Interviewer: The target is a tyrosine-type recombinase/integrase from Bradyrhizobium.

Target sequence: MRILPSSADCEALASFEPEDDREAAMWNAIVALIYSVGAMPSELAKVRWKDADRPKVGQWVLRLEGQAARQVPVLGWSSDRLRTYERLCRPIPEAGLMFPSDKKRFVDVASSEIRRRSRILGISPTATPTTIRRACVRDLIRAGATLEDVADLLGVKRLDAFNRFVKSLFPPTD

Starting minibinder: MDLDFYILFLILKIRRTLSGKSDEEKRKQVEKLIEASPEIKELMRKRGVSVEEVTDVVMEIVRA

Predicted structure:
């Protein structure tokens, strides 16, 4: 089993300075979404500002399309990252992409930025979008979520491969 | 593990299992899930938040 970044590592990866730099804030928000709701970079490449609702301070609900469309809540420090980034993007083009980039380039750039941040922080093995997303799954299961709960959050339709992946996170001890 | 992940768990559980039910039924289930988890209760104690406060957050999100 691969060693996954800790919850503290994931928060640190989403906490790069300066917070008032739009690009740093953007990547903080992207990392926060990968960890807190299991978003894939390919999903985030498609998100528009109009896909976000903010029912209350510190609470976001974001529409993600993935394999199965779903609305995901973003809470706590992760919502603070989104709010910081939104403030730096004003005025908000509601029909525009939340994270502007070429979709193909976005996935590659996201992987490169996360690996860069991981190396700066001394996280070993080097964190990736995949391992951060897997840390989300780990932490939800530890919180008491069932496989179905997590699959609904992640927009997963194919449960057989997902079930094998989740089992690999908690190997039996003999 | 942060209380926010447990709140996310509660939101997911309510949305998946009680979609279309009344607010009263949803609130009762949230309270039941919290009461069943020593881990959630300990994190709530450390943060100084009540069952009512956590339930309100869950309901604000599931209503939206």
């Amino acid at each position: 089993m691969r060693i996954l970044p800790s919850s503290a590592d994931c928060e640190a990866l989403a906490s790069f300075e300066p917070e008032d730099d739009r690009e740093a804030a953007m990547w903080n928000a992207i990392v926060a979404l990968i960890y807190s709701v299991g978003a894939m970079p390919s999903e985030l490449a498609k998100v528009r500002w109009k896909d976000a609702d903010r029912p209350k301070v510190g609470q976001w609900v974001l529409r993600l399309e993935g394999q199965a469309a779903r609305q995901v809540p973003v809470l706590g420090w992760s919502s603070d990252r989104l709010r910081t980034y939104e403030r730096l993007c004003r005025p908000i083009p509601e029909a525009g992409l939340m994270f502007p980039s070429d979709k193909k380039r976005f996935v590659d750039v996201a992987s490169s930025e996360i690996r860069r941040r991981s190396r700066i922080l001394g996280i070993s093995p080097t964190a990736t979008p995949t391992t951060i997303r897997r840390a989300c799954v780990r932490d939800l299961i530890r919180a008491g979520a069932t496989l179905e709960d997590v699959a609904d959050l992640l927009g997963v339709k194919r449960l057989d491969a997902f079930n094998r992946f989740v089992k690999s996170l908690f190997p039996p001890t003999d | 593990m942060d209380l926010d992940f447990y709140i996310l768990f509660l939101i997911l559980k309510i949305r998946r299992t009680l979609s279309g039910k009344s607010d009263e039924e949803k609130r009762k289930q949230v309270e039941k899930l919290i009461e069943a988890s020593p881990e959630i209760k300990e994190l709530m104690r450390k943060r100084g938040v009540s069952v009512e406060e956590v339930t309100d957050v869950v309901m604000e999100i599931v209503r939206a």

Designer: All structures and binding changes here are computational predictions, not experimental observations.

Interviewer: What does p.Phe5His + p.Ile7Gln do to the binder?

Designer: Phe5 lies against the target's Tyr35, Cys136, Asp139 and Leu140, and Ile7 against its Leu75. The variant comes out far behind the starting design, our reference, in the prediction. It has no reliable docked position. Both mutations make hydrophobic contact residues polar, though this pair cannot apportion the blame.

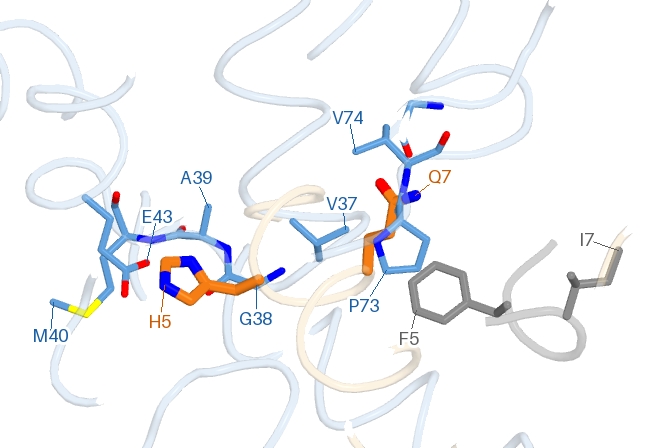
The p.Phe5His + p.Ile7Gln variant overlaid on the earlier pose near target Val37, Trp60 and Pro73, with old side chains gray, new ones orange and target residues blue. These views use one predicted model apiece and draw its polar contacts as dashes; the description keeps to bonds found in a majority of the models.

Interviewer: And p.Ile7Gln alone?

Designer: This changes only the residue touching target Leu75, and it is predicted to impair binding severely. Again the placement is uncertain. A polar amide is probably a poor partner for that leucine.

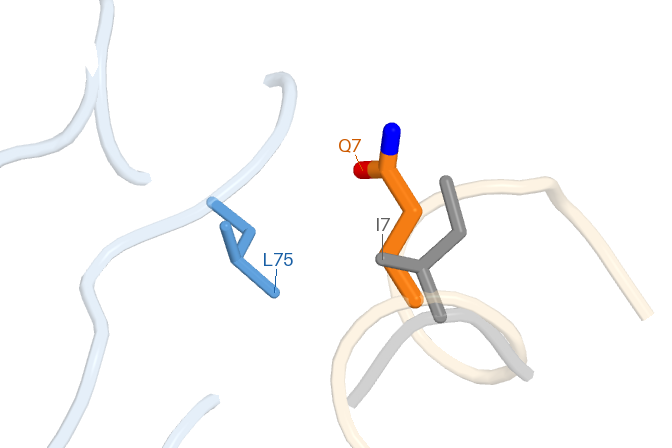
Binder p.Ile7Gln beside target Leu75.

Interviewer: How about p.Phe5Tyr + p.Leu12Tyr?

Designer: Phe5 occupies its patch around target Tyr35, while Leu12 touches target Leu140, Asp149 and Leu153. The pair falls far behind in the prediction, with no trustworthy binding mode. Added bulk or hard-to-bury hydroxyls could be responsible.

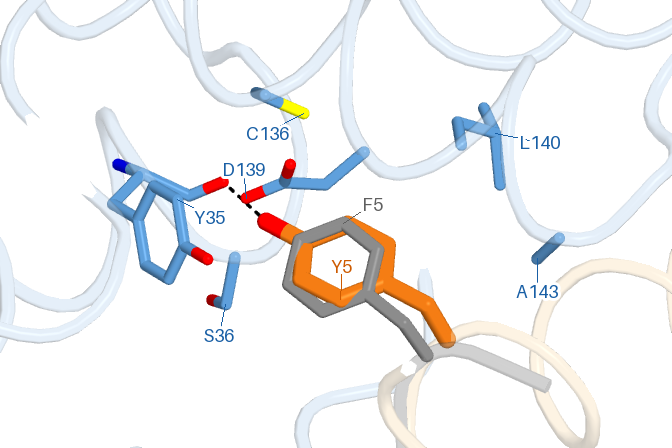
Binder p.Phe5Tyr among target Tyr35, Cys136, Asp139 and Leu140.

Interviewer: What happens with p.Leu8Tyr?

Designer: Leu8 sits among the target's Pro73, Leu140 and Leu153. Replacing it is predicted to impair binding greatly. The tyrosine keeps Pro73, reaches Ser36, Val74 and Leu75, and hydrogen-bonds to the Leu75 backbone, but leaves Leu140 and Leu153. The new bond apparently cannot repay the loss of that hydrophobic fit.

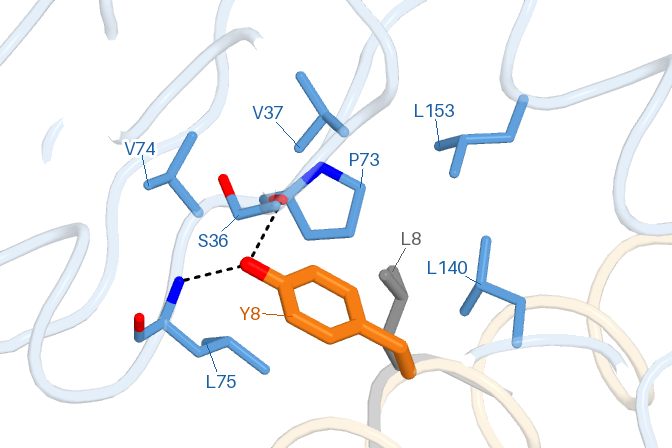
Binder p.Leu8Tyr with target Ser36, Pro73, Leu75, Leu140 and Leu153.

Interviewer: What about p.Asp4Gly + p.Leu12Ala?

Designer: Asp4 only grazes target Leu75, Gly76 and Trp77, and Leu12 meets target Leu140, Asp149 and Leu153. The variant comes out behind in the prediction. Ala12 no longer reaches Leu140. Binder Arg15 gains a salt bridge to target Asp152, but binder Met1 loses target Asp139 and Arg142, and binder Tyr6 loses target Ala143. Thinner packing may matter, as may glycine's tendency to loosen a helix.

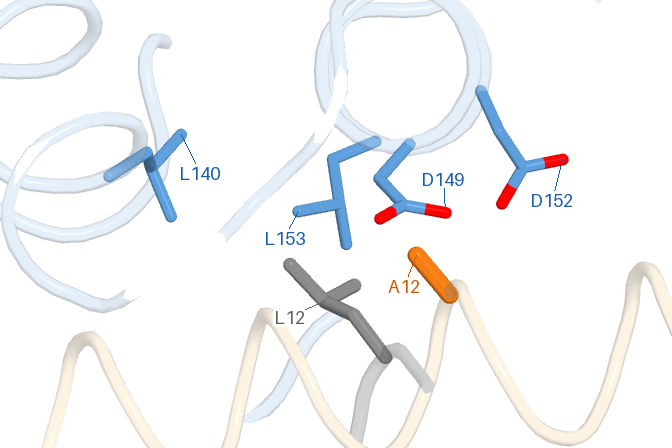
Binder p.Leu12Ala facing target Leu140, Asp149, Asp152 and Leu153.

Interviewer: And p.Leu12Phe + p.Glu60Phe?

Designer: Leu12 has those same partners, and Glu60, in the binder's fourth helix, rests against target Lys56. Together the mutations are predicted to impair binding. Phe12 misses Leu140, and Phe60 shifts to target Pro55. Binder Leu8 picks up target Leu75, but Met1 and Tyr6 shed the same contacts as before. Perhaps leucine's shape suits position 12 best, although neither mutation is isolated.

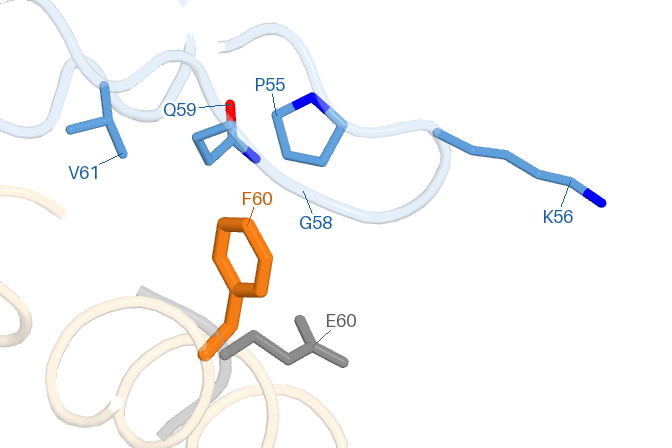
Binder p.Glu60Phe near target Pro55, Lys56 and Gln59.

Interviewer: How does p.Tyr6Met + p.Ile11Ala fare?

Designer: Tyr6 covers target Ala143, and Ile11 leans on target Pro73. The prediction puts this variant far behind, without a dependable pose. Trimming the hydrophobic face of the binder's first helix is a plausible cause, through either mutation or both.

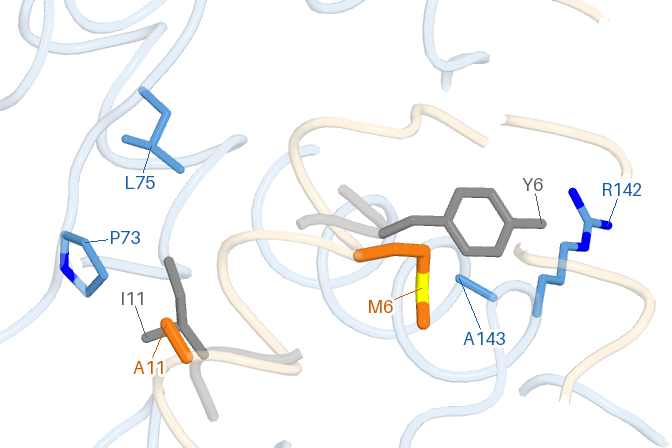
Binder p.Tyr6Met + p.Ile11Ala with target Pro73, Leu75, Arg142 and Ala143.

Interviewer: What does p.Arg47Glu do?

Designer: Arg47, in the binder's third helix, has no lasting contact with the target. The mutation is predicted to improve binding, and this variant becomes the reference. Glu47 has no lasting contact either, so the interface doesn't explain the gain. The charge reversal might act through the binder's own fold.

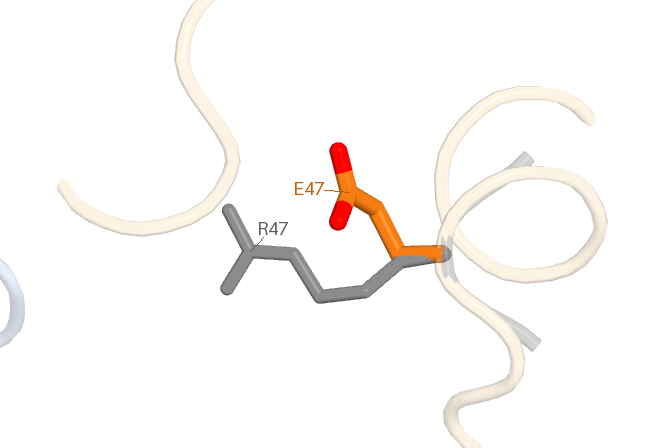
Binder p.Arg47Glu, with no target residue near enough to draw.

Interviewer: What about p.Met1Val + p.Glu60Thr?

Designer: In this reference, Met1 touches target Ala143 and Glu60 touches target Lys56. The variant comes out ahead in the prediction, so both mutations join Glu47. Val1 contacts target Arg142 as well as Ala143, and Thr60 contacts target Pro55 as well as Lys56. Target Gln59 trades binder Ile61 for binder Val57. Compact, branched side chains may settle better at these edges, but the credit cannot be divided.

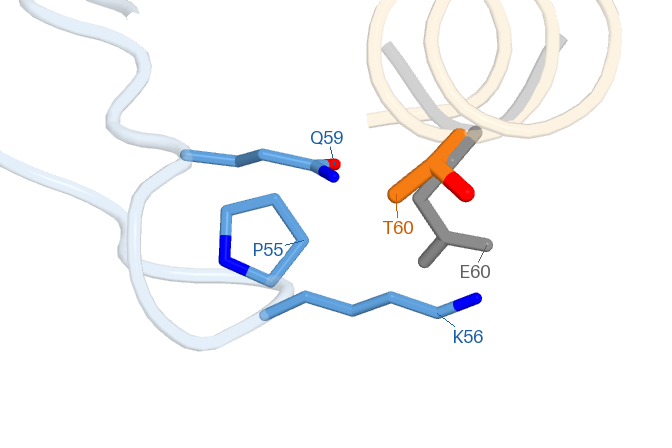
Binder p.Glu60Thr alongside target Pro55, Lys56 and Gln59.

Interviewer: And p.Phe9Ala + p.Ala64His?

Designer: Phe9 lies over the target's Ala143, Gly144 and Ala145 loop, while Ala64 just brushes target Asp53, Pro55, Val61 and Gln71. This pair is predicted to improve binding and is carried into the reference. Ala9 retains Ala143 and Ala145. His64 nestles against Asp53 and Val61 and hydrogen-bonds to Asp53, although binder Arg16 loses a salt bridge to target Asp152. The histidine may anchor the binder's tail, or the alanine may ease crowding at the loop.

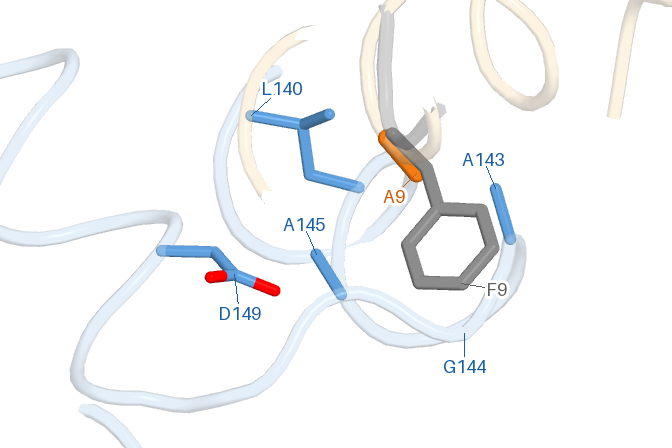
Binder p.Phe9Ala opposite target Ala143, Gly144 and Ala145.

Interviewer: What happens with p.Ile61Trp?

Designer: Ile61 now contacts target Pro73. The variant comes out far behind in the prediction. Tryptophan spreads across target Pro55, Gln59, Trp60, Val61, Pro73 and Leu75, while binder Lys13 loses its salt bridge to target Asp149. The large ring may nudge the binder out of position, so touching more residues need not mean fitting better.

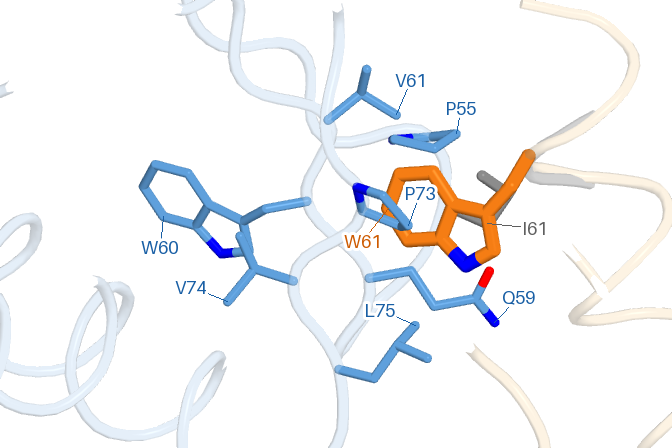
Binder p.Ile61Trp amid target Pro55, Gln59, Trp60, Val61, Pro73 and Leu75.

Interviewer: How about p.Leu8Phe?

Designer: Leu8 still sits among target Pro73, Leu140 and Leu153. Phenylalanine there is predicted to impair binding, even though it keeps those partners and adds target Val37. Taken with the tyrosine result, this suggests the site suits leucine better than an aromatic ring, with or without a hydroxyl.

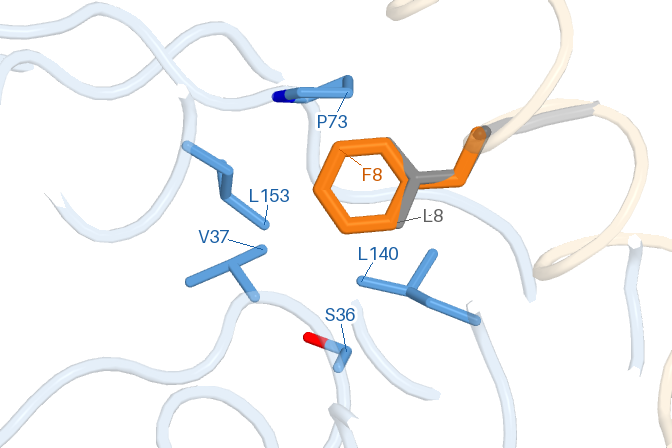
Binder p.Leu8Phe among target Val37, Pro73, Leu140 and Leu153.

Interviewer: And p.Val1Gln?

Designer: Val1 currently touches target Asp139 and Arg142. Predicted binding is essentially unchanged, so valine stays. Gln1 exchanges those contacts for a hydrogen bond to target Ser7, and binder Asp4 slips off target Leu75. This end of the chain seems to tolerate either arrangement.

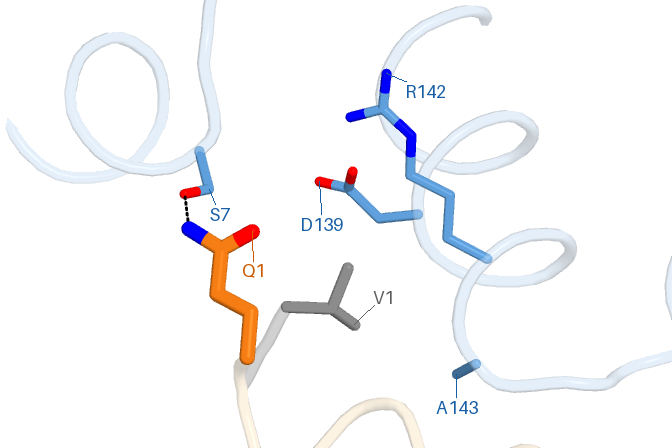
Binder p.Val1Gln with target Ser7, Asp139, Arg142 and Ala143.

Interviewer: What does p.Asp4Leu + p.Phe5Gly do?

Designer: Asp4 rests on target Leu75, and Phe5 on target Tyr35, Cys136, Asp139 and Leu140. The variant lands behind in the prediction. Leu4 adds target Gly76, but Gly5 merely skims target Leu140 and Ala143. Binder Ile7 loses target Leu75, while binder Val57 gains it and binder Thr60 reaches target Gln59. The space vacated by the ring is a likely cost, though the leucine's effect is unresolved.

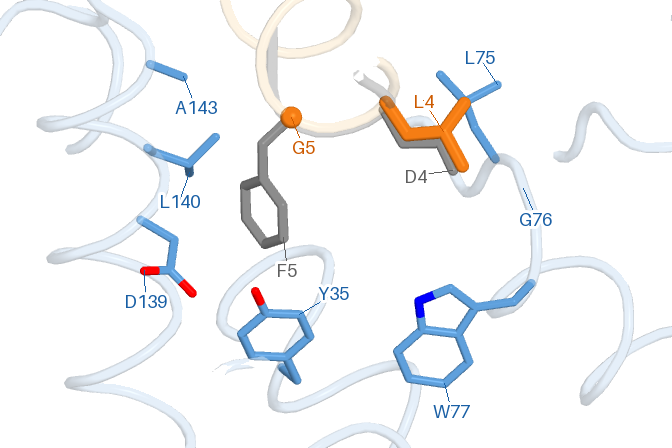
Binder p.Asp4Leu + p.Phe5Gly near target Tyr35, Leu75, Gly76 and Leu140.

Interviewer: What about p.Phe5Tyr + p.Ile11Leu?

Designer: Phe5 fills that same patch, and Ile11 touches target Pro73. These mutations are predicted to impair binding. Tyr5 hydrogen-bonds to the backbone of target Tyr35 but loses Cys136, while Leu11 keeps Pro73. Binder Val57 gains target Leu75, binder Asp4 loses it, and binder Leu8 loses target Leu153. Either small change in shape could be shifting the first helix.

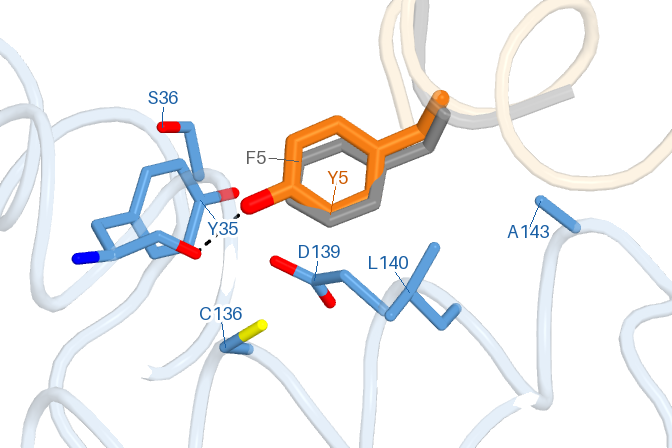
Binder p.Phe5Tyr beside target Tyr35, Ser36, Cys136 and Leu140.

Interviewer: And p.Asp4Tyr + p.Ile7Trp?

Designer: Both old residues contact target Leu75. The variant comes out behind in the prediction. Both rings keep Leu75, with Tyr4 adding target Gly76 and Trp7 adding target Gln59. Binder Asp2 gains a hydrogen bond to target Trp77, and binder Arg16 gains packing against target Asp149. However, the binder's Lys13 loses its salt bridge to Asp149, its Arg16 loses a hydrogen bond to target Thr146, and its His64 loses packing against target Asp53. The added bulk may disturb contacts well beyond its own site.

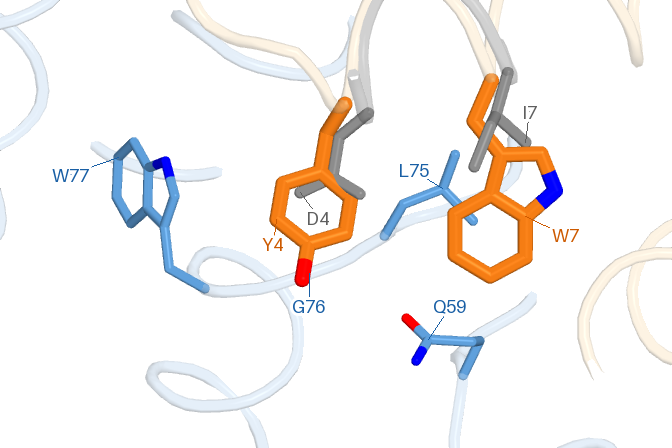
Binder p.Asp4Tyr + p.Ile7Trp around target Gln59, Leu75, Gly76 and Trp77.

Interviewer: Which design is best overall?

Designer: The one carrying p.Met1Val + p.Phe9Ala + p.Arg47Glu + p.Glu60Thr + p.Ala64His. It comes out far ahead of the start in the prediction, with a confidently modelled interface.

Final sequence: VDLDFYILALILKIRRTLSGKSDEEKRKQVEKLIEASPEIKELMRKEGVSVEEVTDVVMTIVRH

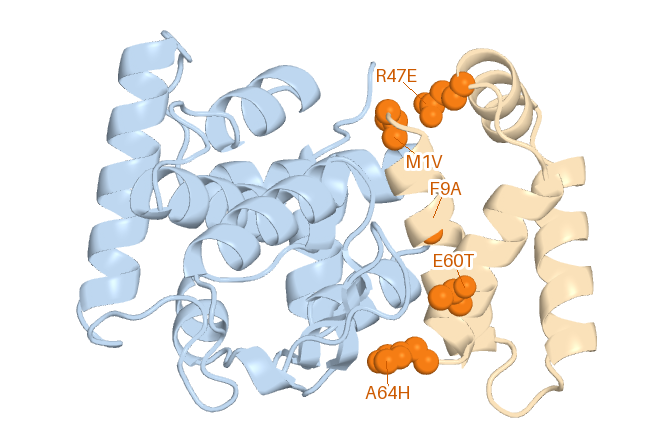
The whole final complex, with the target pale blue, the binder pale orange and side chains that differ from the start as orange spheres.

Interviewer: So what does this target want from a binder?

Designer: The predictions favor a closely fitted hydrophobic face on the first helix. That means phenylalanine at 5 against target Tyr35, Cys136 and Leu140, and aliphatic side chains at 7, 8, 11 and 12 against target Leu75, Pro73, Leu140 and Leu153. The evidence is most direct for Ile7 and Leu8, since the others change only in pairs. Binder Tyr6 covers target Ala143, and alanine suffices at 9.

Beside that face, the favored design pairs its positive Lys13 and Arg16 with target Asp149, and its Arg15 hydrogen-bonds to the backbone of target Gln71. At the binder's other end, the predictions favor a compact threonine at 60, isoleucine at 61 against target Pro73, and a histidine at 64 that can hydrogen-bond to target Asp53. They also favor glutamate at 47, away from the interface, and accept valine or glutamine at 1.

They argue against polar glutamine at 7, aromatic rings at 8, tryptophan at 61 and, less directly, replacing Phe5 or Leu12. Extra contacts are best treated with caution when they displace an existing fit.